Researcher: The target is YneQ, a protein from Bacillota, and the binder is a nanobody.

Target sequence: MAFGISRKELTAWKQKVKAGEVAFLTHFWLDDRFPDCNTVTKAGCIDIQKLVLWGKNYDLPPEWIDQKDGLPHFDLFGEKQKYILEQEGEWQQIERFQL

Starting nanobody: QLQLQESGPGLVKPSETLSLTCTVSGGSVSDVYYFWSWIRQPPGKGLEWIGHISSSGITKYNPSLENRVTISVDTSKNQFSLKLSSVTAADTAVYYCARAVSGPNREPTIDYRGQGTLVTVSS

Backbone model:
Amino acid sequence: MAFGISRKELTAWKQKVKAGEVAFLTHFWLDDRFPDCNTVTKAGCIDIQKLVLWGKNYDLPPEWIDQKDGLPHFDLFGEKQKYILEQEGEWQQIERFQL
Amino acid sequence: QLQLQESGPGLVKPSETLSLTCTVSGGSVSDVYYFWSWIRQPPGKGLEWIGHISSSGITKYNPSLENRVTISVDTSKNQFSLKLSSVTAADTAVYYCARAVSGPNREPTIDYRGQGTLVTVSS
Repeated sequence: MAFGISRKELTAWKQKVKAGEVAFLTHFWLDDRFPDCNTVTKAGCIDIQKLVLWGKNYDLPPEWIDQKDGLPHFDLFGEKQKYILEQEGEWQQIERFQL
Repeated sequence: QLQLQESGPGLVKPSETLSLTCTVSGGSVSDVYYFWSWIRQPPGKGLEWIGHISSSGITKYNPSLENRVTISVDTSKNQFSLKLSSVTAADTAVYYCARAVSGPNREPTIDYRGQGTLVTVSS
């Protein structure tokens, strides 16, 4: 279950994704299958080939790309989440969600 | 490259416990993205999912088997295991260990399977 973001934040992320940027949106997420994880980061880009190449830098298999809603994205959680956000300079999201 | 290798006795007597180990190389059982799974194929039948375990120790079992199944993980050896108690001839099958990937709004999907090992339940 996703929560902890505003409609304005979601819309801004979608606009960056549609513009061809690899863009990041972190939100709270509760799933009993992942009891040690309470956040997830969407890393999306409308250009699937660009997203695939970006994901290879972090050992993210292309098969993990979720294309629901027509906005291709990886779901980043666990140890990869913070590491990738650090490498991408997304310090505001790290601080806000206490990653 | 990822490799999954099943090991354990190929012959088990009725009423005893079937015990198998899967050794993972080229990957880690501690990786939060993966569910470590057991499946089996009885002779002449389709594949049957037995259950899985997450890196955090959270298990899910096939309801038809759940009171006889234990799946566990040993992170120090990079292994996960299957115990199936009170076996009968119906438990004779090729047993496979497998890796499945999941995430938000996704059910685990097997993306790699071991070679399989035949376990025969016989007197």

Where do they meet?

Modeller: The site is mostly loops, including target residues D32 to C37, I65 to K68, and F77. Helices supply E63, W64 and K80, while strands supply W29, V40 and D75. All three of the nanobody's binding loops, the CDRs, take part. Numbering runs sequentially along each chain and follows no antibody scheme. The structures, and every verdict on whether binding rises, falls or holds, are computed rather than measured.

Researcher: Binder S54, in CDR2, only grazes target R33. Can S54W be regarded as beneficial for engaging the target?

Modeller: No, it is predicted to be detrimental, so the starting nanobody remains the working design. No reliable bound structure emerges. There may be too little room here for tryptophan's large ring system.

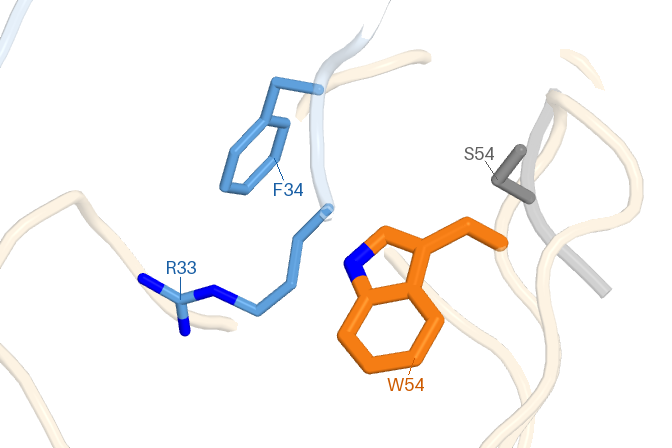
S54W beside target R33 and F34, with the old side chain gray, the new one orange and target residues blue. Dashes in these pictures mark polar contacts in a single prediction; some don't hold up in repeat predictions, and the text doesn't count them.

Researcher: In CDR1, binder Y33 rests against target W64, F77 and K80 and hydrogen-bonds to the backbone of D75 and F77. In CDR2, binder S56 touches target P35 and hydrogen-bonds to D36. After Y33I with S56R, how well does the nanobody bind?

Modeller: Less well than before, by prediction. The new contacts are uncertain, and neither mutation can be blamed alone. Isoleucine lacks tyrosine's ring and hydroxyl, while arginine may crowd the target loop.

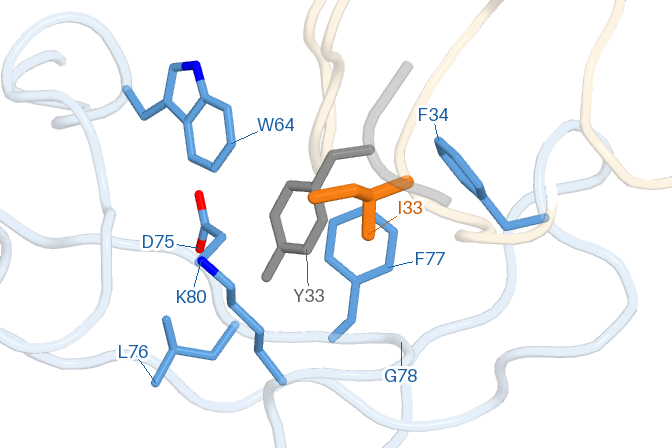
Y33I among target W64, D75, F77 and K80.

Researcher: Binder F35, in CDR1, lies against target R33 and F34. Would F35D make binding worse or better?

Modeller: Worse, as modelled, with no dependable placement on the target. Aspartate could in principle pair with target R33, but that probably cannot make up for the lost packing surface.

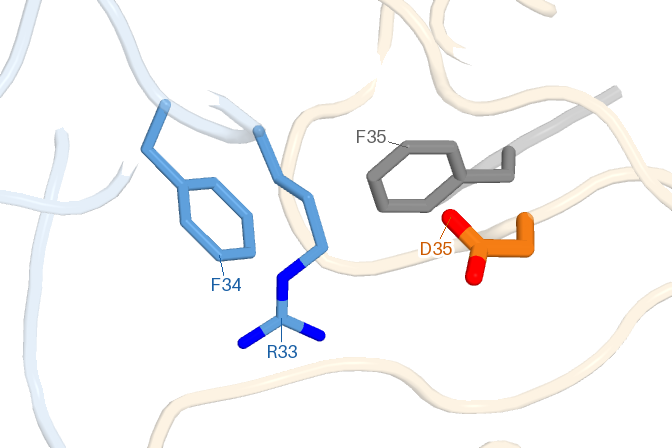
F35D next to target R33 and F34.

Researcher: Return to binder S56, which meets target P35 and D36. Rate S56G as positive, negative or null for affinity.

Modeller: Negative, the prediction says, though it leaves the geometry unresolved. Glycine has no side chain to set against the target's proline, and it may also loosen CDR2.

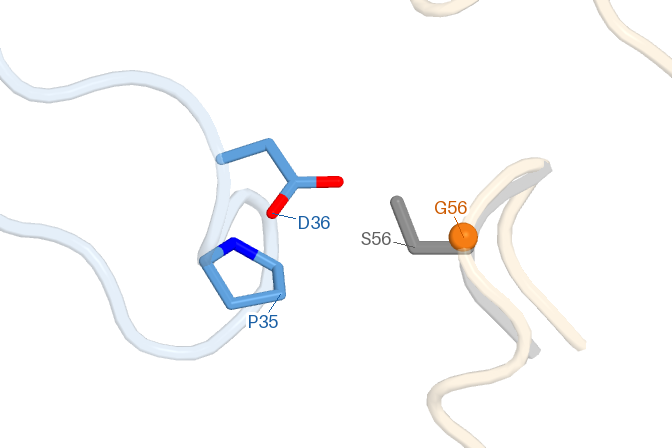
S56G beside target P35 and D36.

Researcher: Binder V32, in CDR1, contacts target F77, and binder P104, in CDR3, sits on target W29 and D75. Is V32Y with P104Y beneficial?

Modeller: No, the pair is computed to be detrimental, and its contacts cannot be assigned. Either tyrosine might be too bulky, and losing proline could change the shape of CDR3.

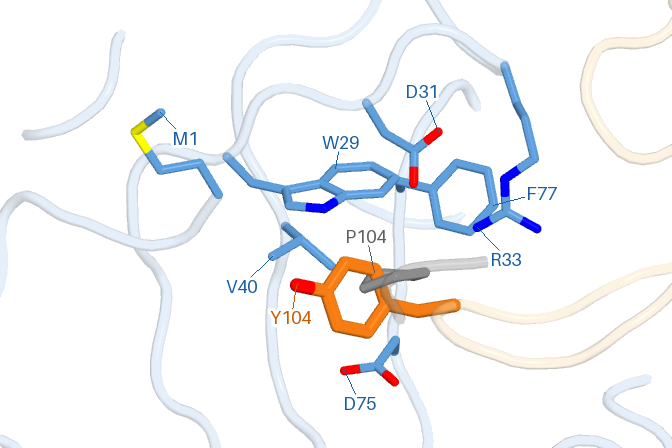
P104Y near target W29, R33, V40, D75 and F77.

Researcher: The backbone of binder G103 hydrogen-bonds to target R33, next to binder P104 on target W29 and D75. How well does a design with G103E and P104M bind?

Modeller: It is expected to bind less well, and has no clear bound arrangement. Glycine permits unusual backbone angles and proline restricts them, so replacing both may disturb the turn that faces the target.

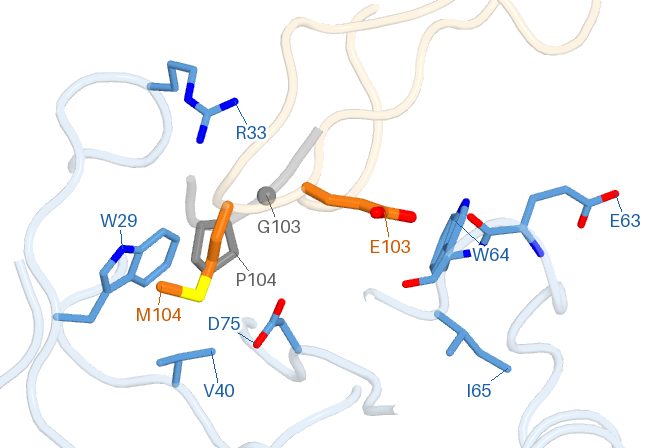
G103E and P104M with target W29, R33, W64 and D75.

Researcher: Would Y33N alone make binding worse or better? It replaces the binder ring that meets target W64, F77 and K80.

Modeller: Worse, according to the prediction, which offers no trustworthy contacts. Asparagine can hydrogen-bond, but it is probably too short to reach the target backbone as tyrosine does, and it covers much less aromatic surface.

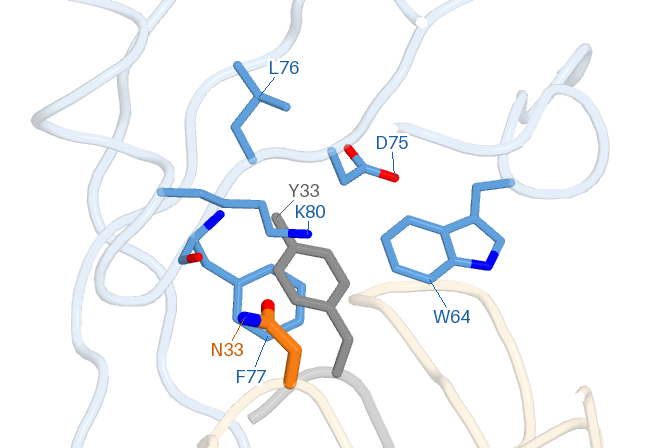
Y33N facing target W64, D75, F77 and K80.

Researcher: Binder F35 lies on target R33 and F34. Binder R106, in CDR3, hydrogen-bonds through its backbone to target R33 and through its side chain to the backbone of target W64. How would you rate F35R with R106K for affinity?

Modeller: Most likely null, as computed, so neither is carried forward. Binder R35 still leans on target F34 and adds a hydrogen bond to the backbone of target R33. Binder K106 keeps the backbone bond but loses the link to target W64. Elsewhere, binder S102 and N105 lose their bonds to target R33 and K68, respectively. Gains and losses may roughly cancel.

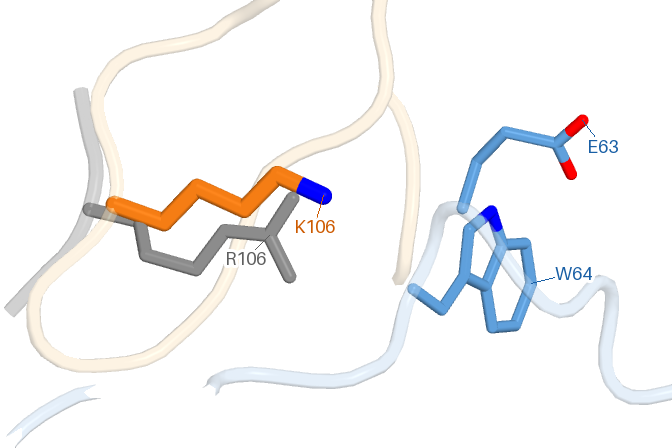
R106K near target E63 and W64.

Researcher: Binder S56 touches target P35 and hydrogen-bonds to D36, while binder S102, in CDR3, hydrogen-bonds to target R33. Can S56A with S102A be considered beneficial?

Modeller: Yes, it is predicted to be beneficial, and this becomes the working design. Binder A56 stays against target P35, and binder A102 only brushes target R33, F34 and F77. The serines' hydrogen bonds are gone, but perhaps they never repaid the cost of taking hydroxyls out of water. The credit belongs to the pair.

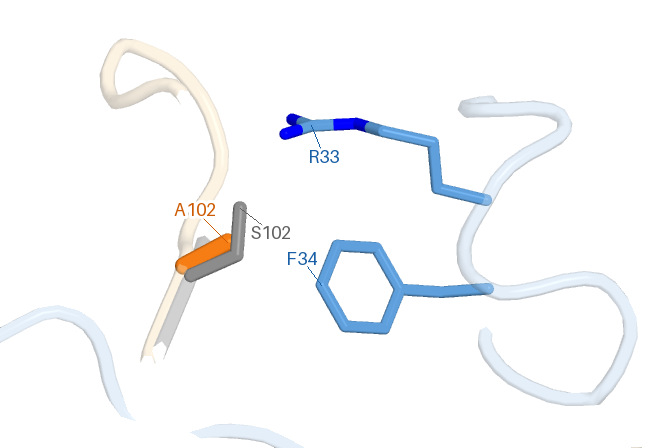
S102A beside target R33 and F34.

Researcher: Binder N105, in CDR3, now makes only glancing contact with target D66 and K68. After N105G, how well does the nanobody bind?

Modeller: About as well as before in the prediction, so asparagine stays. The glycine hydrogen-bonds to target K68 through its backbone, which suggests that the asparagine side chain contributes little.

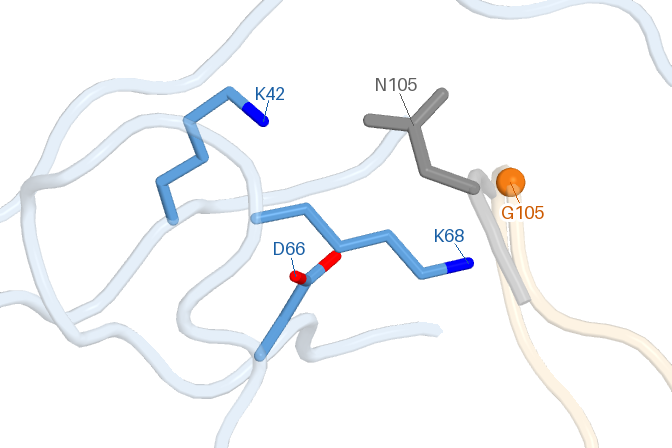
N105G near target K42, D66 and K68.

Researcher: Binder I58, in CDR2, rests on target P35. Would I58V make binding worse or better?

Modeller: Better, as modelled, and V58 joins the working design. Valine rests on the same proline, so the contacts don't explain the gain. The shorter branched side chain may simply fit more comfortably.

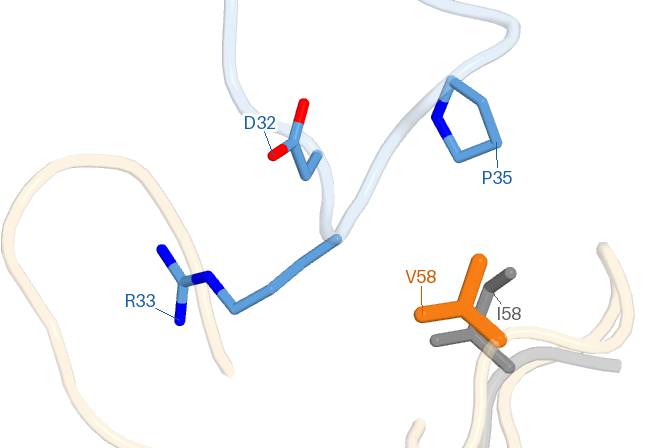
I58V with target D32, R33 and P35.

Researcher: In this working design, binder P104 nestles against target W29, V40 and D75. Rate P104H for affinity.

Modeller: Strongly negative, by prediction, with no settled binding mode. Histidine is larger and more polar, and it releases proline's backbone constraint. Any of these could spoil the fit against the target's strands.

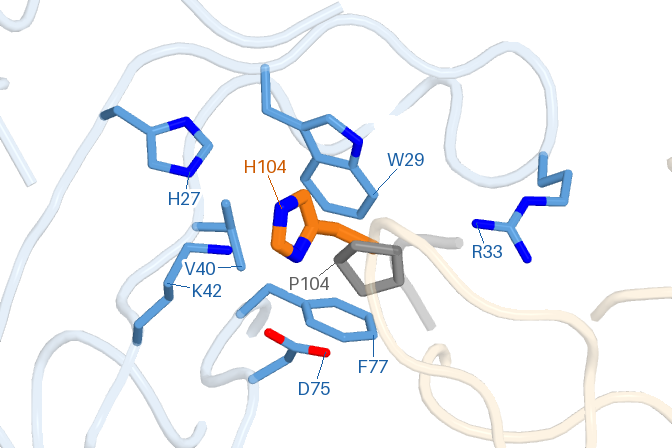
P104H among target W29, V40, D75 and F77.

Researcher: F35Y adds a hydroxyl to the binder ring lying on target R33 and F34. Is that beneficial?

Modeller: No, it is computed to be highly detrimental. The complex is too uncertain to show why, but the hydroxyl may clash or become buried without a partner.

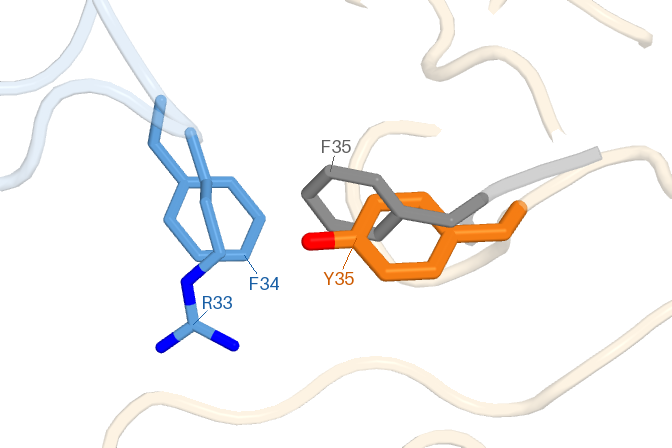
F35Y beside target R33 and F34.

Researcher: P104F puts a nonpolar aromatic ring where the binder's proline meets target W29, V40 and D75. How well does that design bind?

Modeller: It is expected to bind far less well, and no credible placement emerges. Since histidine also fares badly, size or loop shape seems a likelier cause than polarity.

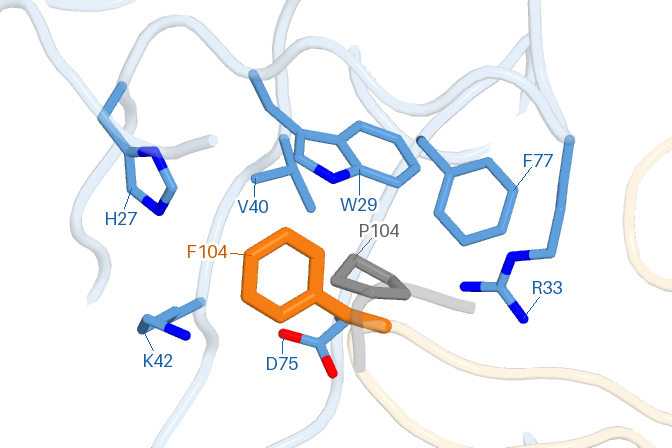
P104F among target W29, V40, D75 and F77.

Researcher: Would F35L, setting an aliphatic binder side chain where the ring meets target R33 and F34, make binding worse or better?

Modeller: Much worse, as predicted, with its contacts undetermined. Leucine is hydrophobic too, but it may lack the reach and flat face to cover those residues.

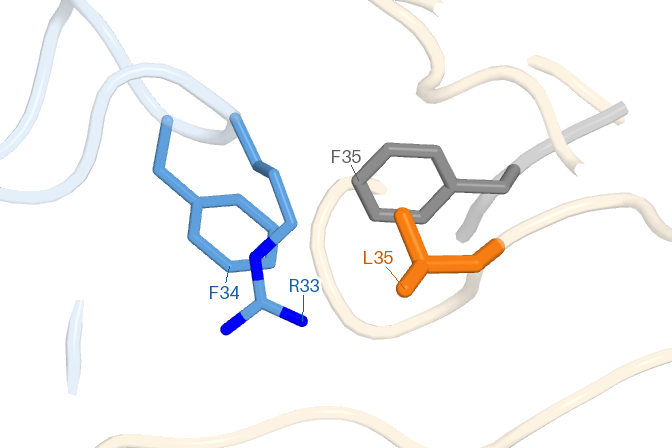
F35L next to target R33 and F34.

Researcher: Rate F35W, which enlarges that same binder ring against target R33 and F34.

Modeller: Strongly negative for modelled affinity. Tryptophan keeps the contact with target R33 but loses target F34. Both phenylalanine and the arginine in the earlier paired design touch F34, so that contact may be an important part of this position's job.

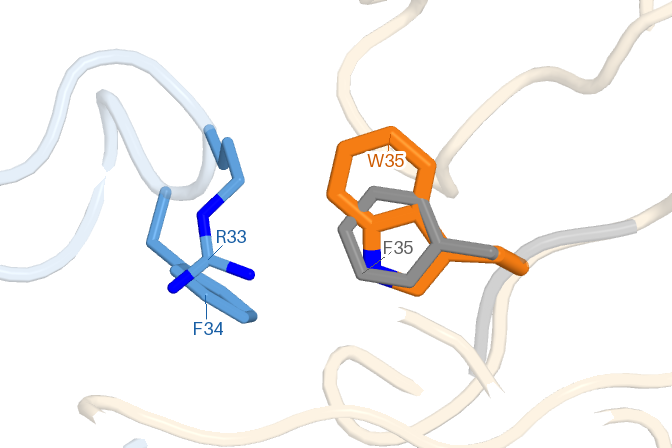
F35W with target R33 and F34.

Researcher: Binder Y33 engages target W64, D75, F77 and K80, while binder S54 skims target R33. Can Y33E with S54D be regarded as beneficial?

Modeller: No, it is predicted to be very detrimental, and gives no reliable complex. Target K80 and R33 offer opposite charges, but carboxylates are costly to bury, and glutamate cannot reproduce tyrosine's ring packing or hydrogen-bond donation. Losing the tyrosine plausibly contributes, though the effects aren't separated.

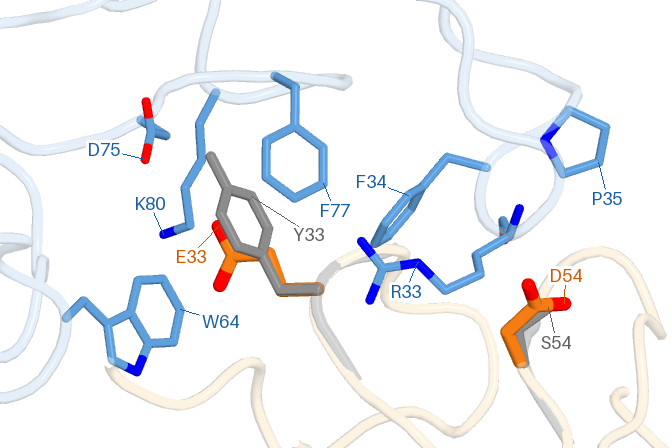
Y33E and S54D laid onto the earlier design's pose, near target R33, W64, D75, F77 and K80.

Researcher: Binder V101, in CDR3, touches target W64. After V101W, how well does the nanobody bind?

Modeller: Far better than before, by prediction, and W101 enters the working design. It lies against both E63 and W64 on the target helix, and binder R106 gains a hydrogen bond to the backbone of target I65. The broad indole probably covers surface that valine cannot reach, and it may help seat the rest of CDR3.

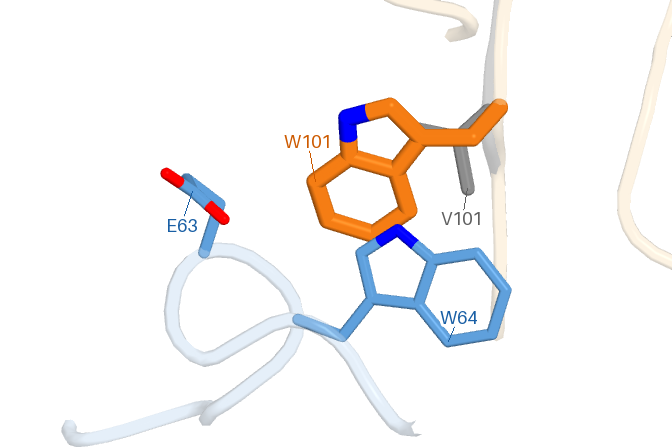
V101W against target E63 and W64.

Researcher: With W101 in place, binder F35 still lies on target R33 and F34. Would F35L make this version worse or better?

Modeller: Far worse, as computed, so phenylalanine stays. Leucine makes no lasting target contact, and binder Y33 loses its hydrogen bond to the backbone of target D75. That suggests F35 also helps position its CDR1 neighbour.

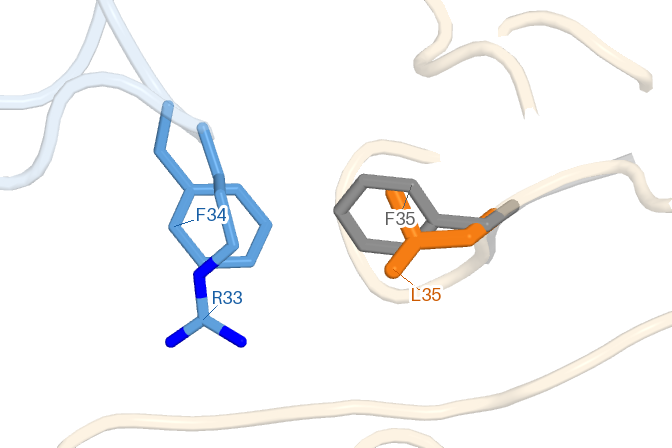
F35L near target R33 and F34.

Researcher: Which design ranks highest overall?

Modeller: The one carrying S56A, I58V, V101W and S102A. It is predicted to bind far better than the starting nanobody, and its interface is modelled with confidence.

Its sequence is: QLQLQESGPGLVKPSETLSLTCTVSGGSVSDVYYFWSWIRQPPGKGLEWIGHISSAGVTKYNPSLENRVTISVDTSKNQFSLKLSSVTAADTAVYYCARAWAGPNREPTIDYRGQGTLVTVSS

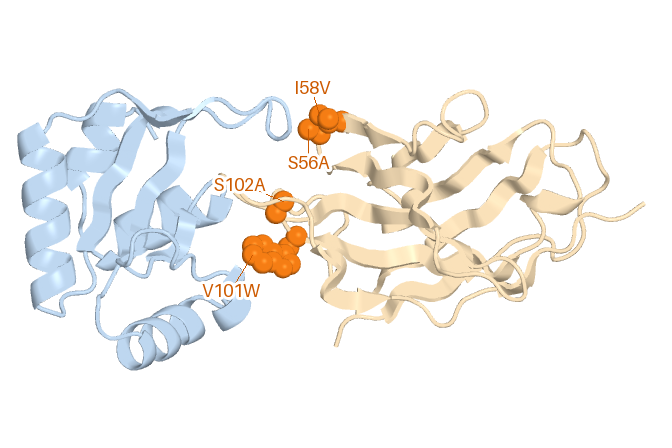
The whole final complex, with the target pale blue, the binder pale orange and the side chains that differ from the start as orange spheres.

Researcher: What does this target want from a binder?

Modeller: The predictions favor aromatic side chains matched to particular spots. Binder position 33 suits tyrosine, which covers target W64, F77 and K80 while bonding to the target backbone. Position 35 suits phenylalanine against target R33 and F34, and position 101 suits tryptophan across target E63 and W64.

Elsewhere they favor compact residues: binder A56 and V58 around target P35, and binder A102, although the alanines are supported only as a pair. In CDR3 they favor keeping G103 for its backbone bond to target R33, and P104 against target W29 and D75. Binder N105 and R106 add hydrogen bonds but appear more tolerant of change.

They argue against bulky replacements for binder P104, tryptophan at 54, glycine at 56, and giving up Y33. At binder position 35, aspartate lowers predicted binding, and even tyrosine, leucine and tryptophan lower it sharply. Of the replacements tried there, only arginine, accompanied by R106K, holds level.